# Changing an antibody Fv against a DUF4180 domain-containing protein from Intestinibacter

Target sequence: MNYCNLTISIEDETGVMDAICQCFEHKTKNLMIDDKYLSDEFFDLKTGLAGICMQKFISYGIKAAVVLNRYDRVNDRFYELILELNKRDDFKFFNTLVEAQNHFNLTH

Starting Fv, with its heavy chain (HC) and light chain (LC) each numbered sequentially: VH: QVQLQQPGAELVKPGASVKLSCKASGYTLNIFYINWVKQRPGQGLEWIGNIFEKDGKTNYNERFKSKATLTVDTSSSTAYMQLSSLTSDDSAVYYCARQLNNGGGRFYWGQGTLVTVSA VL: EIVMTQAAPSVPVTPGESVSISCRSSKSLLDSKGNTLLYWFLQRPGQSPQLLIYRASDRASGVPDRFSGSGSGTAFTLRISRVEAEDVGVYYCLQGVSTPFTFGAGTKLELK

Computed backbone of the complex, before any changes:
């Protein structure tokens, strides 16, 4: 399975574009995200950063898998978003790295 | 809309133990507290304790600490409560309810398991 | 341990009327983040409890807007406008600020 591990923090729209560029440099559109690279702003829906991130990833064909370790940032509103996203294949949240890796192997 | 699955009923003898299950349907994130609640026939609700799915850390109501043992199996998204040294006072419906580990999260209830302790 | 008191064990009501159910706590239910961790549940006959209100005043998904919660600190009220037959059951308050979490004794809503 070919995927890129994110090494750039997503703190704003510039960080979103840098993440996309990192994928292209590694010649893959599959992005593995340890949630330590997602800012607190990403998990605060009032900032709009999660929406911007998803919109840009969809536009550039990026498929993201997030391994969720810092679950204290997930409130009920964000969890409702996770439920909707996990119905699709393009931006999903997982409990473990192995589950995220399996997702990339099964969808292509 | 994740559903919590509990067995409908358990019939047990005094002095025995029973292990009740609470399973989330489908794939879910394991970032919830699972709360356990007792309700005797015709009575109110009593909070027994909770357990965090990800790390198994527990909080117990002192009144139940020698009666109930809470565990989780993170691979199967199933929480368990073992009730020991059963007596007729333990005959009740036992609910699980999950709640996000982030202050003031909503509660999502299972259907409950009726435990009947019969001599 | 925080004691939750629902002074009225039952409240009779005529369909279409409004009713208020009270709950008091022995301590403030305000957490360090400014949330008031008071819940209201309805248990209909033969059913599991259903969440109505969380954080004292926030309605759970799918709960009709005739249900509203109010109060702060140690005194809380659930208001039900235009009561319907499906509202029959026992209403419990719960504090979720400090373990052990504790329920009120319940208030049974009965139609005349």
């Amino acid at each position: 399975m070919n995927y890129c591990n994110l090494t750039i923090s997503i703190e704003d729209e510039t960080g979103v574009m840098d993440a996309i560029c990192q994928c292209f440099e590694h010649k893959t559109k599959n992005l593995m995200i340890d949630d330590k690279y997602l800012s607190d702003e990403f998990f605060d829906l009032k900032t709009g950063l999660a929406g911007i991130c998803m919109q840009k990833f969809i536009s550039y064909g990026i498929k993201a898998a997030v391994v969720l370790n810092r679950y204290d940032r997930v409130n009920d509103r964000f969890y409702e978003l996770i439920l909707e996203l996990n119905k699709r294949d393009d931006f999903k949240f997982f409990n473990t790295l192995v589950e995220a890796q399996n997702h990339f192997n099964l969808t292509h | 809309q994740v559903q919590l699955q509990q067995p409908g009923a358990e019939l047990v003898k005094p002095g025995a133990s029973v292990k009740l299950s609470c399973k989330a349907s489908g794939y879910t994130l394991n970032i919830f507290y699972i709360n356990w609640v007792k309700q005797r026939p015709g009575q109110g609700l009593e909070w027994i304790g909770n357990i965090f799915e990800k790390d198994g850390k527990t909080n117990y109501n002192e009144r139940f600490k020698s009666k109930a043992t809470l565990t989780v199996d993170t691979s199967s998204s199933t929480a368990y409560m073992q009730l020991s040294s059963l007596t007729s006072d333990d005959s009740a419906v036992y609910y699980c309810a999950r709640q996000l580990n982030n202050g003031g999260g909503r509660f999502y209830w299972g259907q409950g398991t009726l435990v009947t302790v019969s001599a | 341990e925080i004691v939750m008191t629902q002074a009225a064990p039952s409240v009779p009501v005529t369909p279409g009327e409004s009713v208020s159910i009270s709950c008091r706590s022995s301590k403030s239910l305000l957490d360090s983040k400014g949330n008031t961790l008071l819940y209201w549940f309805l248990q209909r006959p033969g059913q599991s409890p259903q969440l109505l209100i969380y954080r004292a005043s926030d309605r759970a998904s799918g709960v009709p807007d005739r249900f509203s919660g109010s109060g702060s600190g140690t005194a809380f009220t659930l208001r039900i406008s235009r009561v319907e037959a499906e509202d029959v059951g026992v209403y419990y308050c719960l504090q979720g600020v400090s373990t052990p979490f504790t329920f009120g004794a319940g208030t049974k809503l009965e139609l005349k």

None of these antibodies has been made or tested, so every structure and binding effect here is a prediction.

## 1. What does HC T28D do in CDR-H1?

It is predicted to be helpful, and the design becomes the running best. HC Thr28 hydrogen-bonds to target Asn95 through its backbone. Aspartate keeps that bond, and also rests against and hydrogen-bonds to Tyr79 on a target helix. A carboxylate is a good partner for a tyrosine hydroxyl, which probably outweighs the loss of contact between HC Leu29 and the same tyrosine.

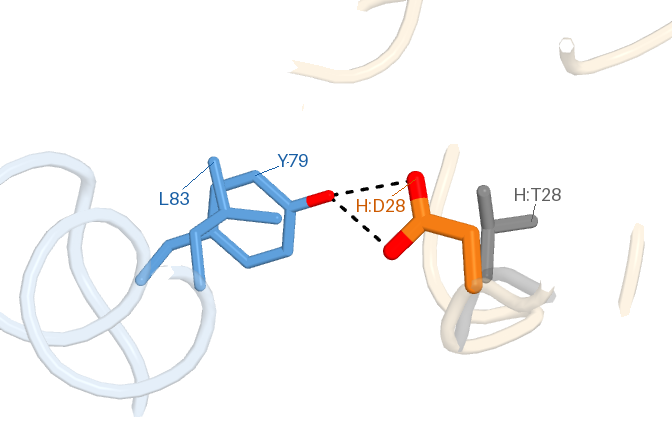
HC T28D is shown near target Tyr79 and Leu83, with the old side chain gray, the new one orange and the target's residues blue. The close-ups each come from a single predicted structure, whose polar contacts are dashed; the text follows the consensus of the predictions, so the two can differ.

## 2. How does HC K54L fare in CDR-H2?

Computed binding goes down, so the change is dropped. HC Lys54 lies against target Tyr71, and leucine keeps this contact while also touching Asn95. Elsewhere, HC Ile31 reaches target Tyr79 and LC Lys33 forms a salt bridge with target Asp72. But HC Tyr27 loses its hydrogen bonds to target Asn95 and Glu99, which may cost more than the new contacts return.

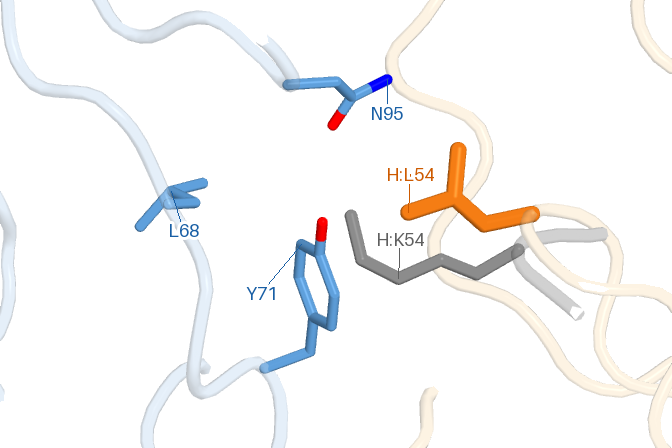
HC K54L is shown with target Leu68, Tyr71 and Asn95.

## 3. What happens when HC K54Y is paired with HC N101E?

The pair is predicted to bind far worse and is discarded. In the running best, HC Lys54 meets target Tyr71, while HC Asn101 in CDR-H3 only grazes target Tyr71 and Asp72. The variant yields no reliable model of the complex. A rigid ring might fit poorly at HC position 54, or the glutamate might be repelled by target Asp72, but the two effects cannot be separated.

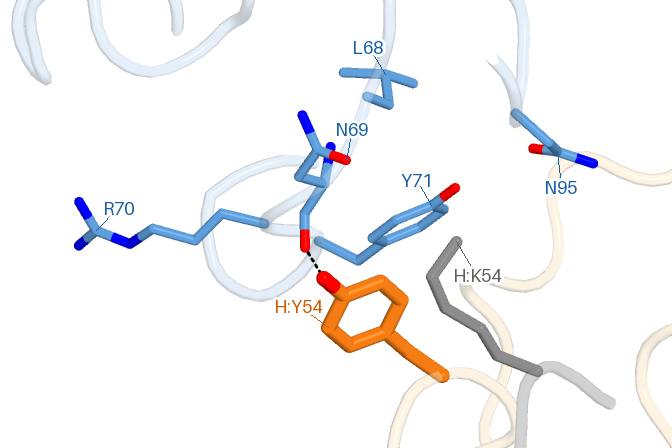
HC K54Y is shown with target Leu68, Asn69, Arg70, Tyr71 and Asn95.

## 4. What is the effect of HC F32H?

It is predicted to be harmless, though no real improvement, and phenylalanine stays. HC Phe32 in CDR-H1 leans on target Tyr79. Histidine does the same and adds a hydrogen bond to it. HC Asn102 also gains contact with target Asn75, and HC Arg106 a salt bridge with target Asp76. The smaller, more polar ring may give up in nonpolar contact what it gains in hydrogen bonding.

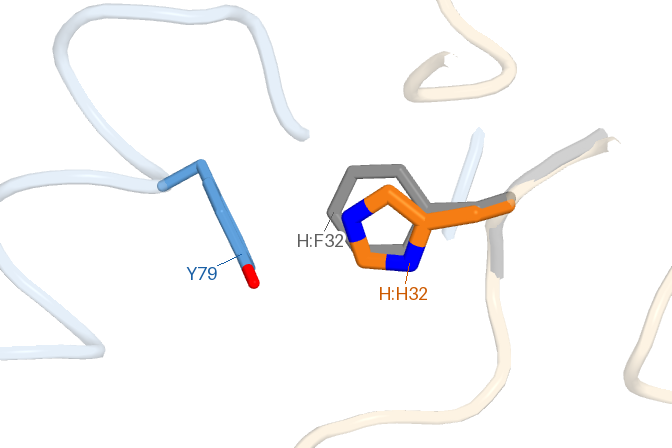
HC F32H is shown with target Tyr79.

## 5. What follows from HC I31L?

Predicted affinity is much lower, and isoleucine is retained. HC Ile31 in CDR-H1 nestles among target Leu68, Tyr71 and Val74. With leucine, the antibody cannot be placed on the target with confidence, so there are no new contacts to compare. These side chains are the same size but branch at different carbons, suggesting that shape matters here as well as hydrophobicity.

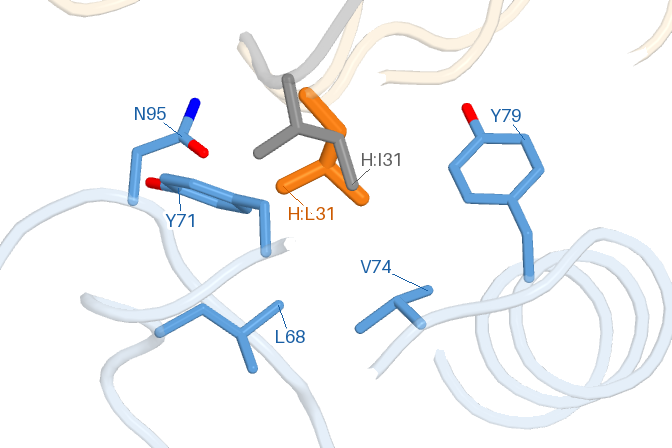
HC I31L is shown with target Leu68, Tyr71, Val74, Tyr79 and Asn95.

## 6. How do HC L100M and HC G105Y work together in CDR-H3?

They come out far behind in the prediction, and neither is kept. HC Leu100 sits against target Asn75, Asp76 and Tyr79, and HC Gly105 just brushes target Asp76. No dependable binding arrangement emerges after the changes. Methionine is more flexible than leucine, and tyrosine adds bulk where glycine lets the loop turn freely, so either could be responsible.

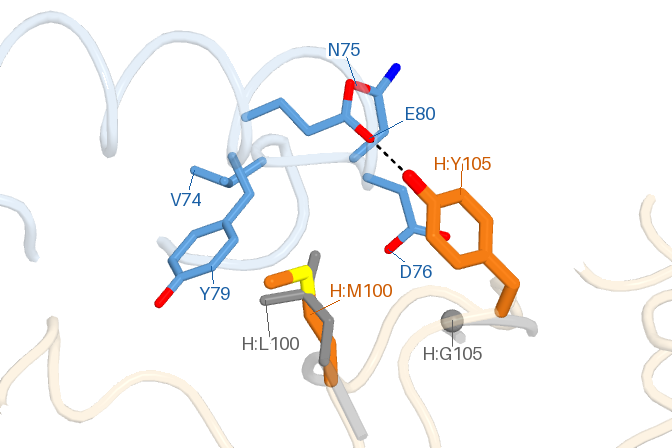
HC L100M and G105Y are shown with target Val74, Asn75, Asp76, Tyr79 and Glu80.

## 7. Where does HC N102T leave the design?

It is predicted to bind worse, and the running best stands. HC Asn102 in CDR-H3 touches target Val74 and hydrogen-bonds to the backbone of target Asp72 and Val74. Threonine makes no lasting contact, probably because it lacks the reach of the asparagine amide. HC Lys54 gains a hydrogen bond to the target Leu68 backbone and HC Arg106 a salt bridge with target Asp76, but these do not compensate.

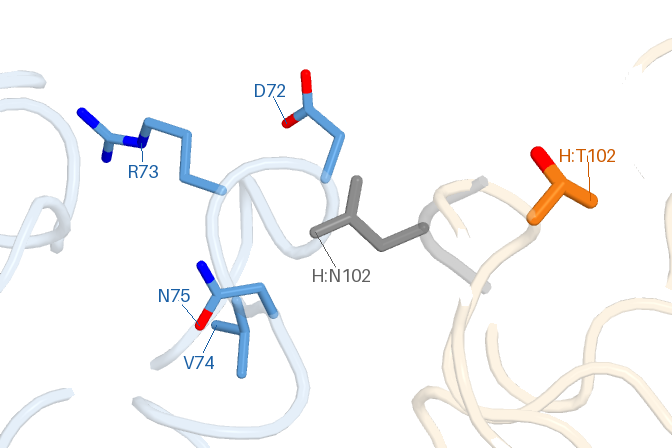
HC N102T is shown with target Asp72, Arg73, Val74 and Asn75.

## 8. What comes of combining HC F32V with HC G105L?

Computed binding goes down sharply, and both changes are set aside. The modelled complex is too uncertain to show what replaces the contact of HC Phe32 with target Tyr79, or the faint one of HC Gly105 with target Asp76. Valine removes an aromatic ring, while leucine may crowd CDR-H3. This trial does not reveal which matters more.

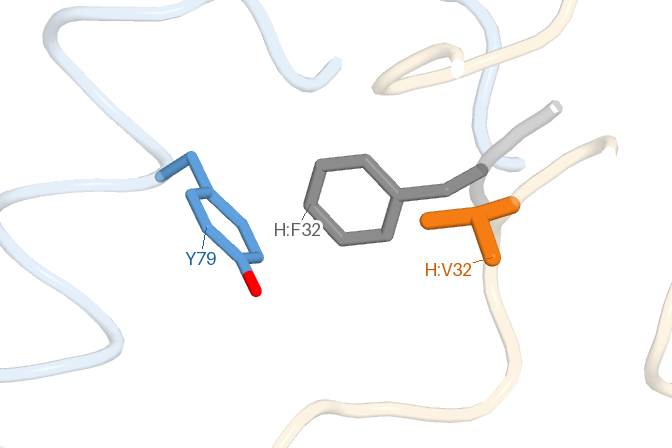
HC F32V is shown with target Tyr79.

## 9. What does HC K54R do?

Predicted affinity is much higher, and arginine joins HC Asp28 in the running best. Lysine's steady contact here was with target Tyr71. Arginine keeps it and hydrogen-bonds to both the target Leu68 backbone and target Asn95, while HC Leu29 regains its contact with target Tyr79. Since the charge is unchanged, the gain probably comes from the broad, flat guanidinium group, which can donate hydrogen bonds in several directions at once.

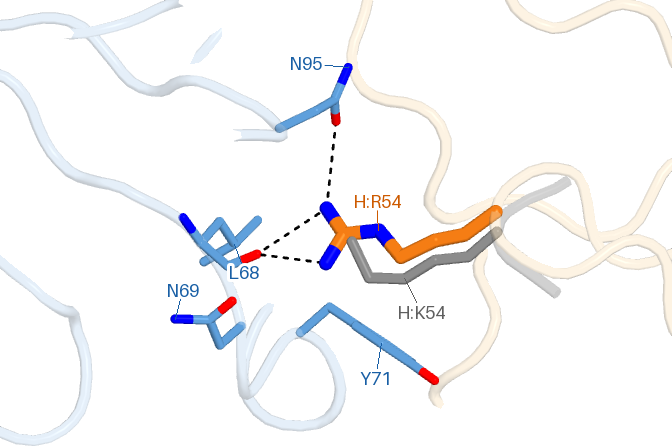
HC K54R is shown with target Leu68, Asn69, Tyr71 and Asn95.

## 10. How do HC L100I and HC Y108F fare as a pair?

They are predicted to be harmful and are not carried forward. Isoleucine keeps HC Leu100's contacts with target Asn75 and Tyr79 but trades Asp76 for Val74. Phenylalanine lacks the hydroxyl with which HC Tyr108 bonds to target Asp76, and it loses steady contact altogether.

HC Asn102 also gives up its bond to the target Val74 backbone, although it now touches target Asn75 and HC Arg106 forms a salt bridge with target Asp76. The lost hydrogen bonds are a plausible cause, but neither change is tested alone.

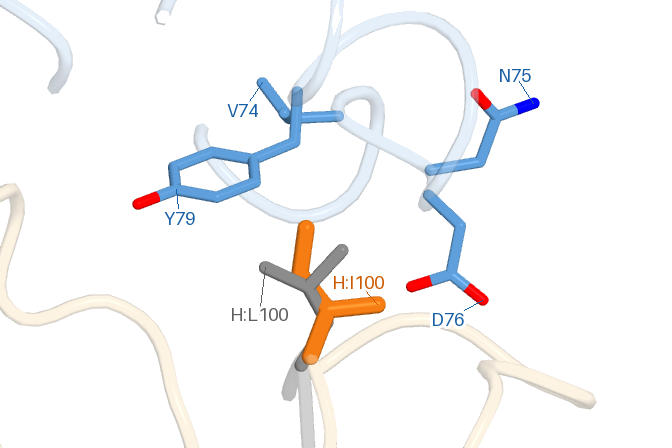
HC L100I is shown with target Val74, Asn75, Asp76 and Tyr79.

## 11. What happens with HC R54A and HC R106K?

This design is predicted to bind much worse, so both arginines stay. Alanine still touches target Tyr71 but cannot make HC Arg54's hydrogen bonds to target Leu68 and Asn95. In CDR-H3, lysine preserves HC Arg106's backbone bond and packing with target Asp76, yet loses the salt bridge to target Glu80.

CDR-H1 contacts shift too, with HC Leu29 trading target Tyr79 for Phe93 and HC Ile31 trading target Leu68 for Tyr79. Each change removes polar contacts, so both may contribute.

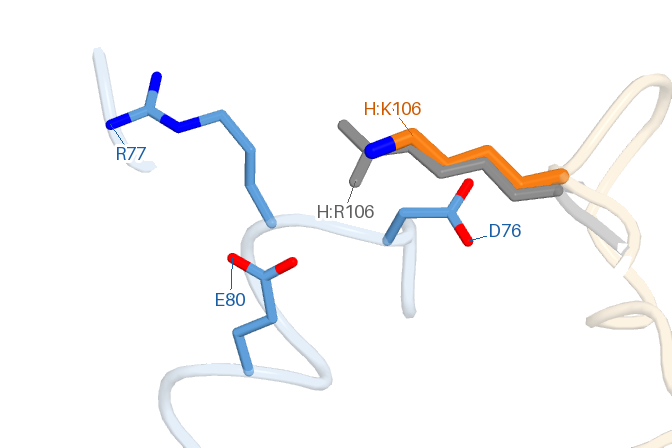
HC R106K is shown with target Asp76, Arg77 and Glu80.

## 12. What is the effect of HC L100R?

It comes out far behind in the prediction, and leucine remains. HC Leu100 touches target Asn75, Asp76 and Tyr79. Arginine lies against target Val74 and Tyr79, hydrogen-bonds to the Val74 backbone and forms a salt bridge with Asp76. However, HC Tyr27 loses its hydrogen bonds to target Asn95 and Glu99. The longer side chain may satisfy its neighbours at the price of unsettling another part of the interface.

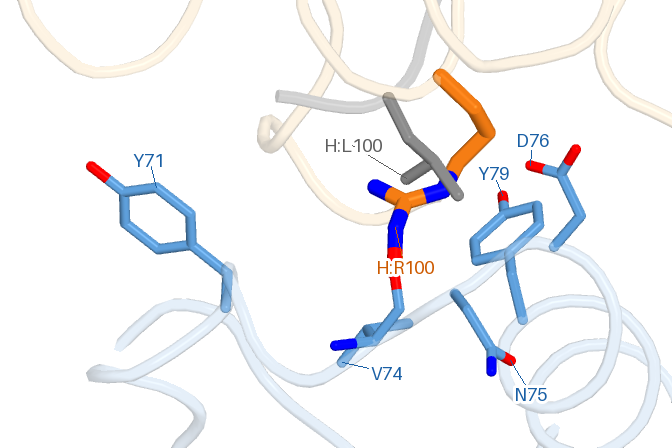
HC L100R is shown with target Tyr71, Val74, Asn75, Asp76 and Tyr79.

## 13. What follows from HC R54T?

Computed binding goes down steeply, and the running best is unchanged. HC Arg54 rests on target Tyr71 while bonding to target Leu68 and Asn95, whereas the threonine variant gives no trustworthy complex. Threonine can hydrogen-bond, but it is probably too short to span these partners.

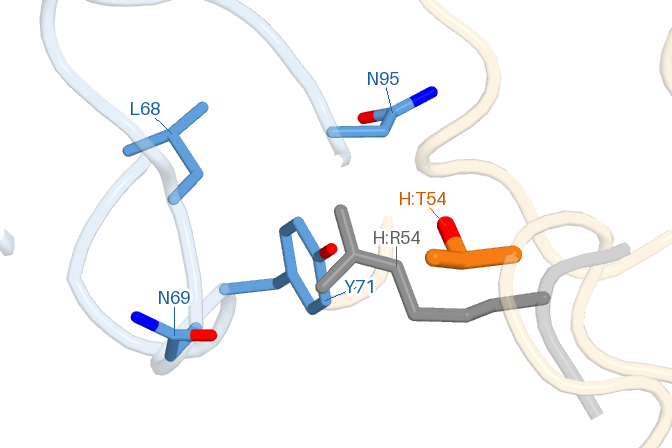
HC R54T is shown with target Leu68, Asn69, Tyr71 and Asn95.

## 14. What do HC F32W and HC G104A do together?

The pair comes out ahead in the prediction, and both changes enter the running best. Tryptophan keeps HC Phe32's contact with target Tyr79 and adds a hydrogen bond to it. HC Leu29 gains a backbone bond to target Tyr79 and contact with target Phe93, and HC Ile31 now reaches that tyrosine too.

Histidine also made a hydrogen bond at HC position 32 without a predicted gain, so the larger ring may matter. Neither glycine nor alanine at HC position 104 holds a steady target contact, but alanine could stiffen CDR-H3, so the credit belongs to the pair.

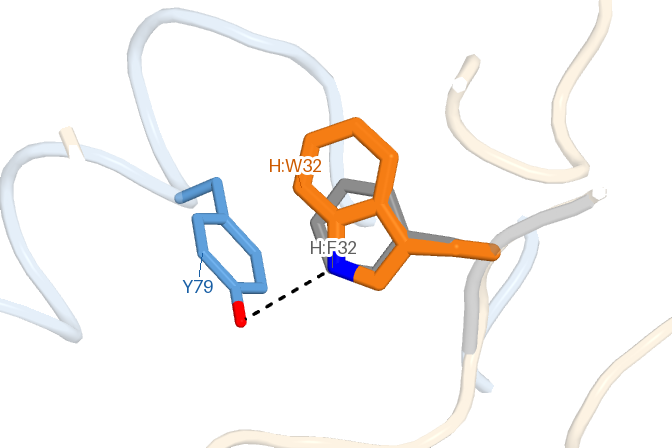
HC F32W is shown with target Tyr79.

## 15. How does HC D28M fare?

Predicted affinity is far lower, and aspartate is kept. Methionine retains the backbone bond to target Asn95 and touches target Asn86, but gives up HC Asp28's hydrogen bond to target Tyr79. HC Tyr27 also loses its bonds to target Asn95 and Glu99, while LC Lys33 gains a salt bridge with target Asp72. Together with the threonine comparison, this suggests that a short hydrogen-bond acceptor helps seat CDR-H1.

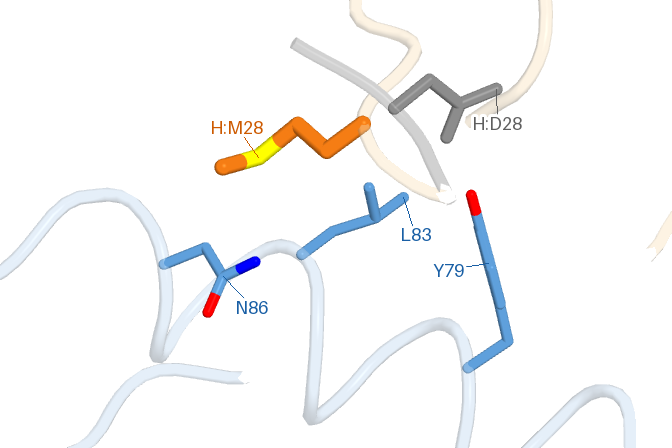
HC D28M is shown with target Tyr79, Leu83 and Asn86.

## 16. What comes of HC Y27R with HC L29S?

They are predicted to be very harmful, and neither is adopted. HC Tyr27 hydrogen-bonds to target Asn95 and Glu99. HC Leu29 bonds to target Tyr79 through its backbone and fits among target Tyr79, Ile82, Phe93, Phe94 and Asn95. The variant has no convincing bound arrangement. Serine would leave this largely hydrophobic patch unfilled, and arginine may not reproduce the tyrosine's geometry, but their shares of the loss are unknown.

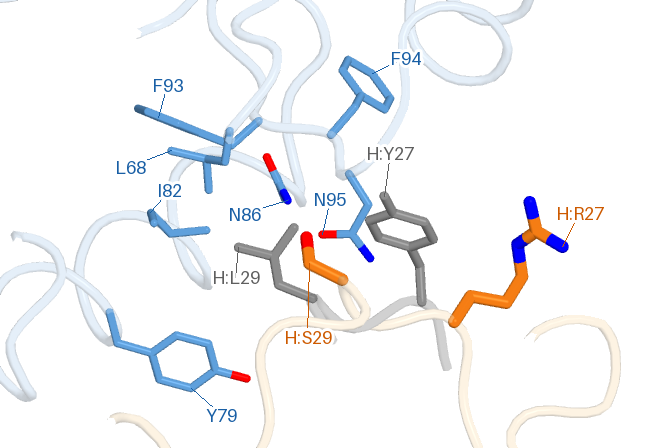
HC L29S and Y27R are shown with target Leu68, Tyr79, Ile82, Asn86, Phe93, Phe94 and Asn95.

## Which design is best overall?

The design from trial 14 is best, carrying HC T28D, F32W, K54R and G104A. It is predicted to bind far better than the starting Fv, and its interface is modelled with confidence.

Final Fv: VH: QVQLQQPGAELVKPGASVKLSCKASGYDLNIWYINWVKQRPGQGLEWIGNIFERDGKTNYNERFKSKATLTVDTSSSTAYMQLSSLTSDDSAVYYCARQLNNGAGRFYWGQGTLVTVSA VL: EIVMTQAAPSVPVTPGESVSISCRSSKSLLDSKGNTLLYWFLQRPGQSPQLLIYRASDRASGVPDRFSGSGSGTAFTLRISRVEAEDVGVYYCLQGVSTPFTFGAGTKLELK

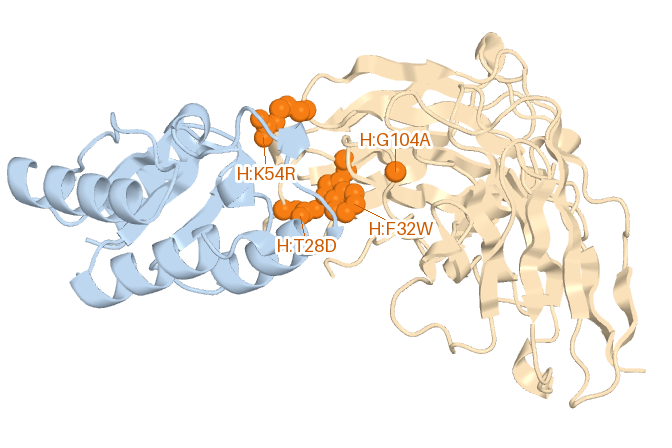
The whole final complex is shown with the target pale blue, the binder pale orange and the side chains that differ from the start as orange spheres.

## What does this target want from a binder?

The predictions favor a CDR-H1 fitted closely around target Tyr79 and Asn95. That means a short acceptor at HC Asp28, hydrophobic side chains at HC Leu29 and Ile31, and an aromatic ring at HC position 32, where tryptophan does best when accompanied by HC Ala104. HC Tyr27 should keep its hydrogen bonds to target Asn95 and Glu99, since the variants seen to lose them all have lower predicted affinity.

In CDR-H2, they favor the long hydrogen-bond donor HC Arg54, which links target Leu68, Tyr71 and Asn95. In CDR-H3, they favor keeping leucine at HC position 100, the amide of HC Asn102 for the target Val74 backbone, and HC Arg106 and Tyr108 for target Glu80 and Asp76.

They argue against short or nonpolar residues at HC position 54, leucine at 31, methionine at 28 and arginine at 100. Bulk at HC Gly105 is also suspect, though it is only tried alongside other changes. An extra salt bridge does not by itself raise computed binding, especially when established hydrogen bonds are lost with it.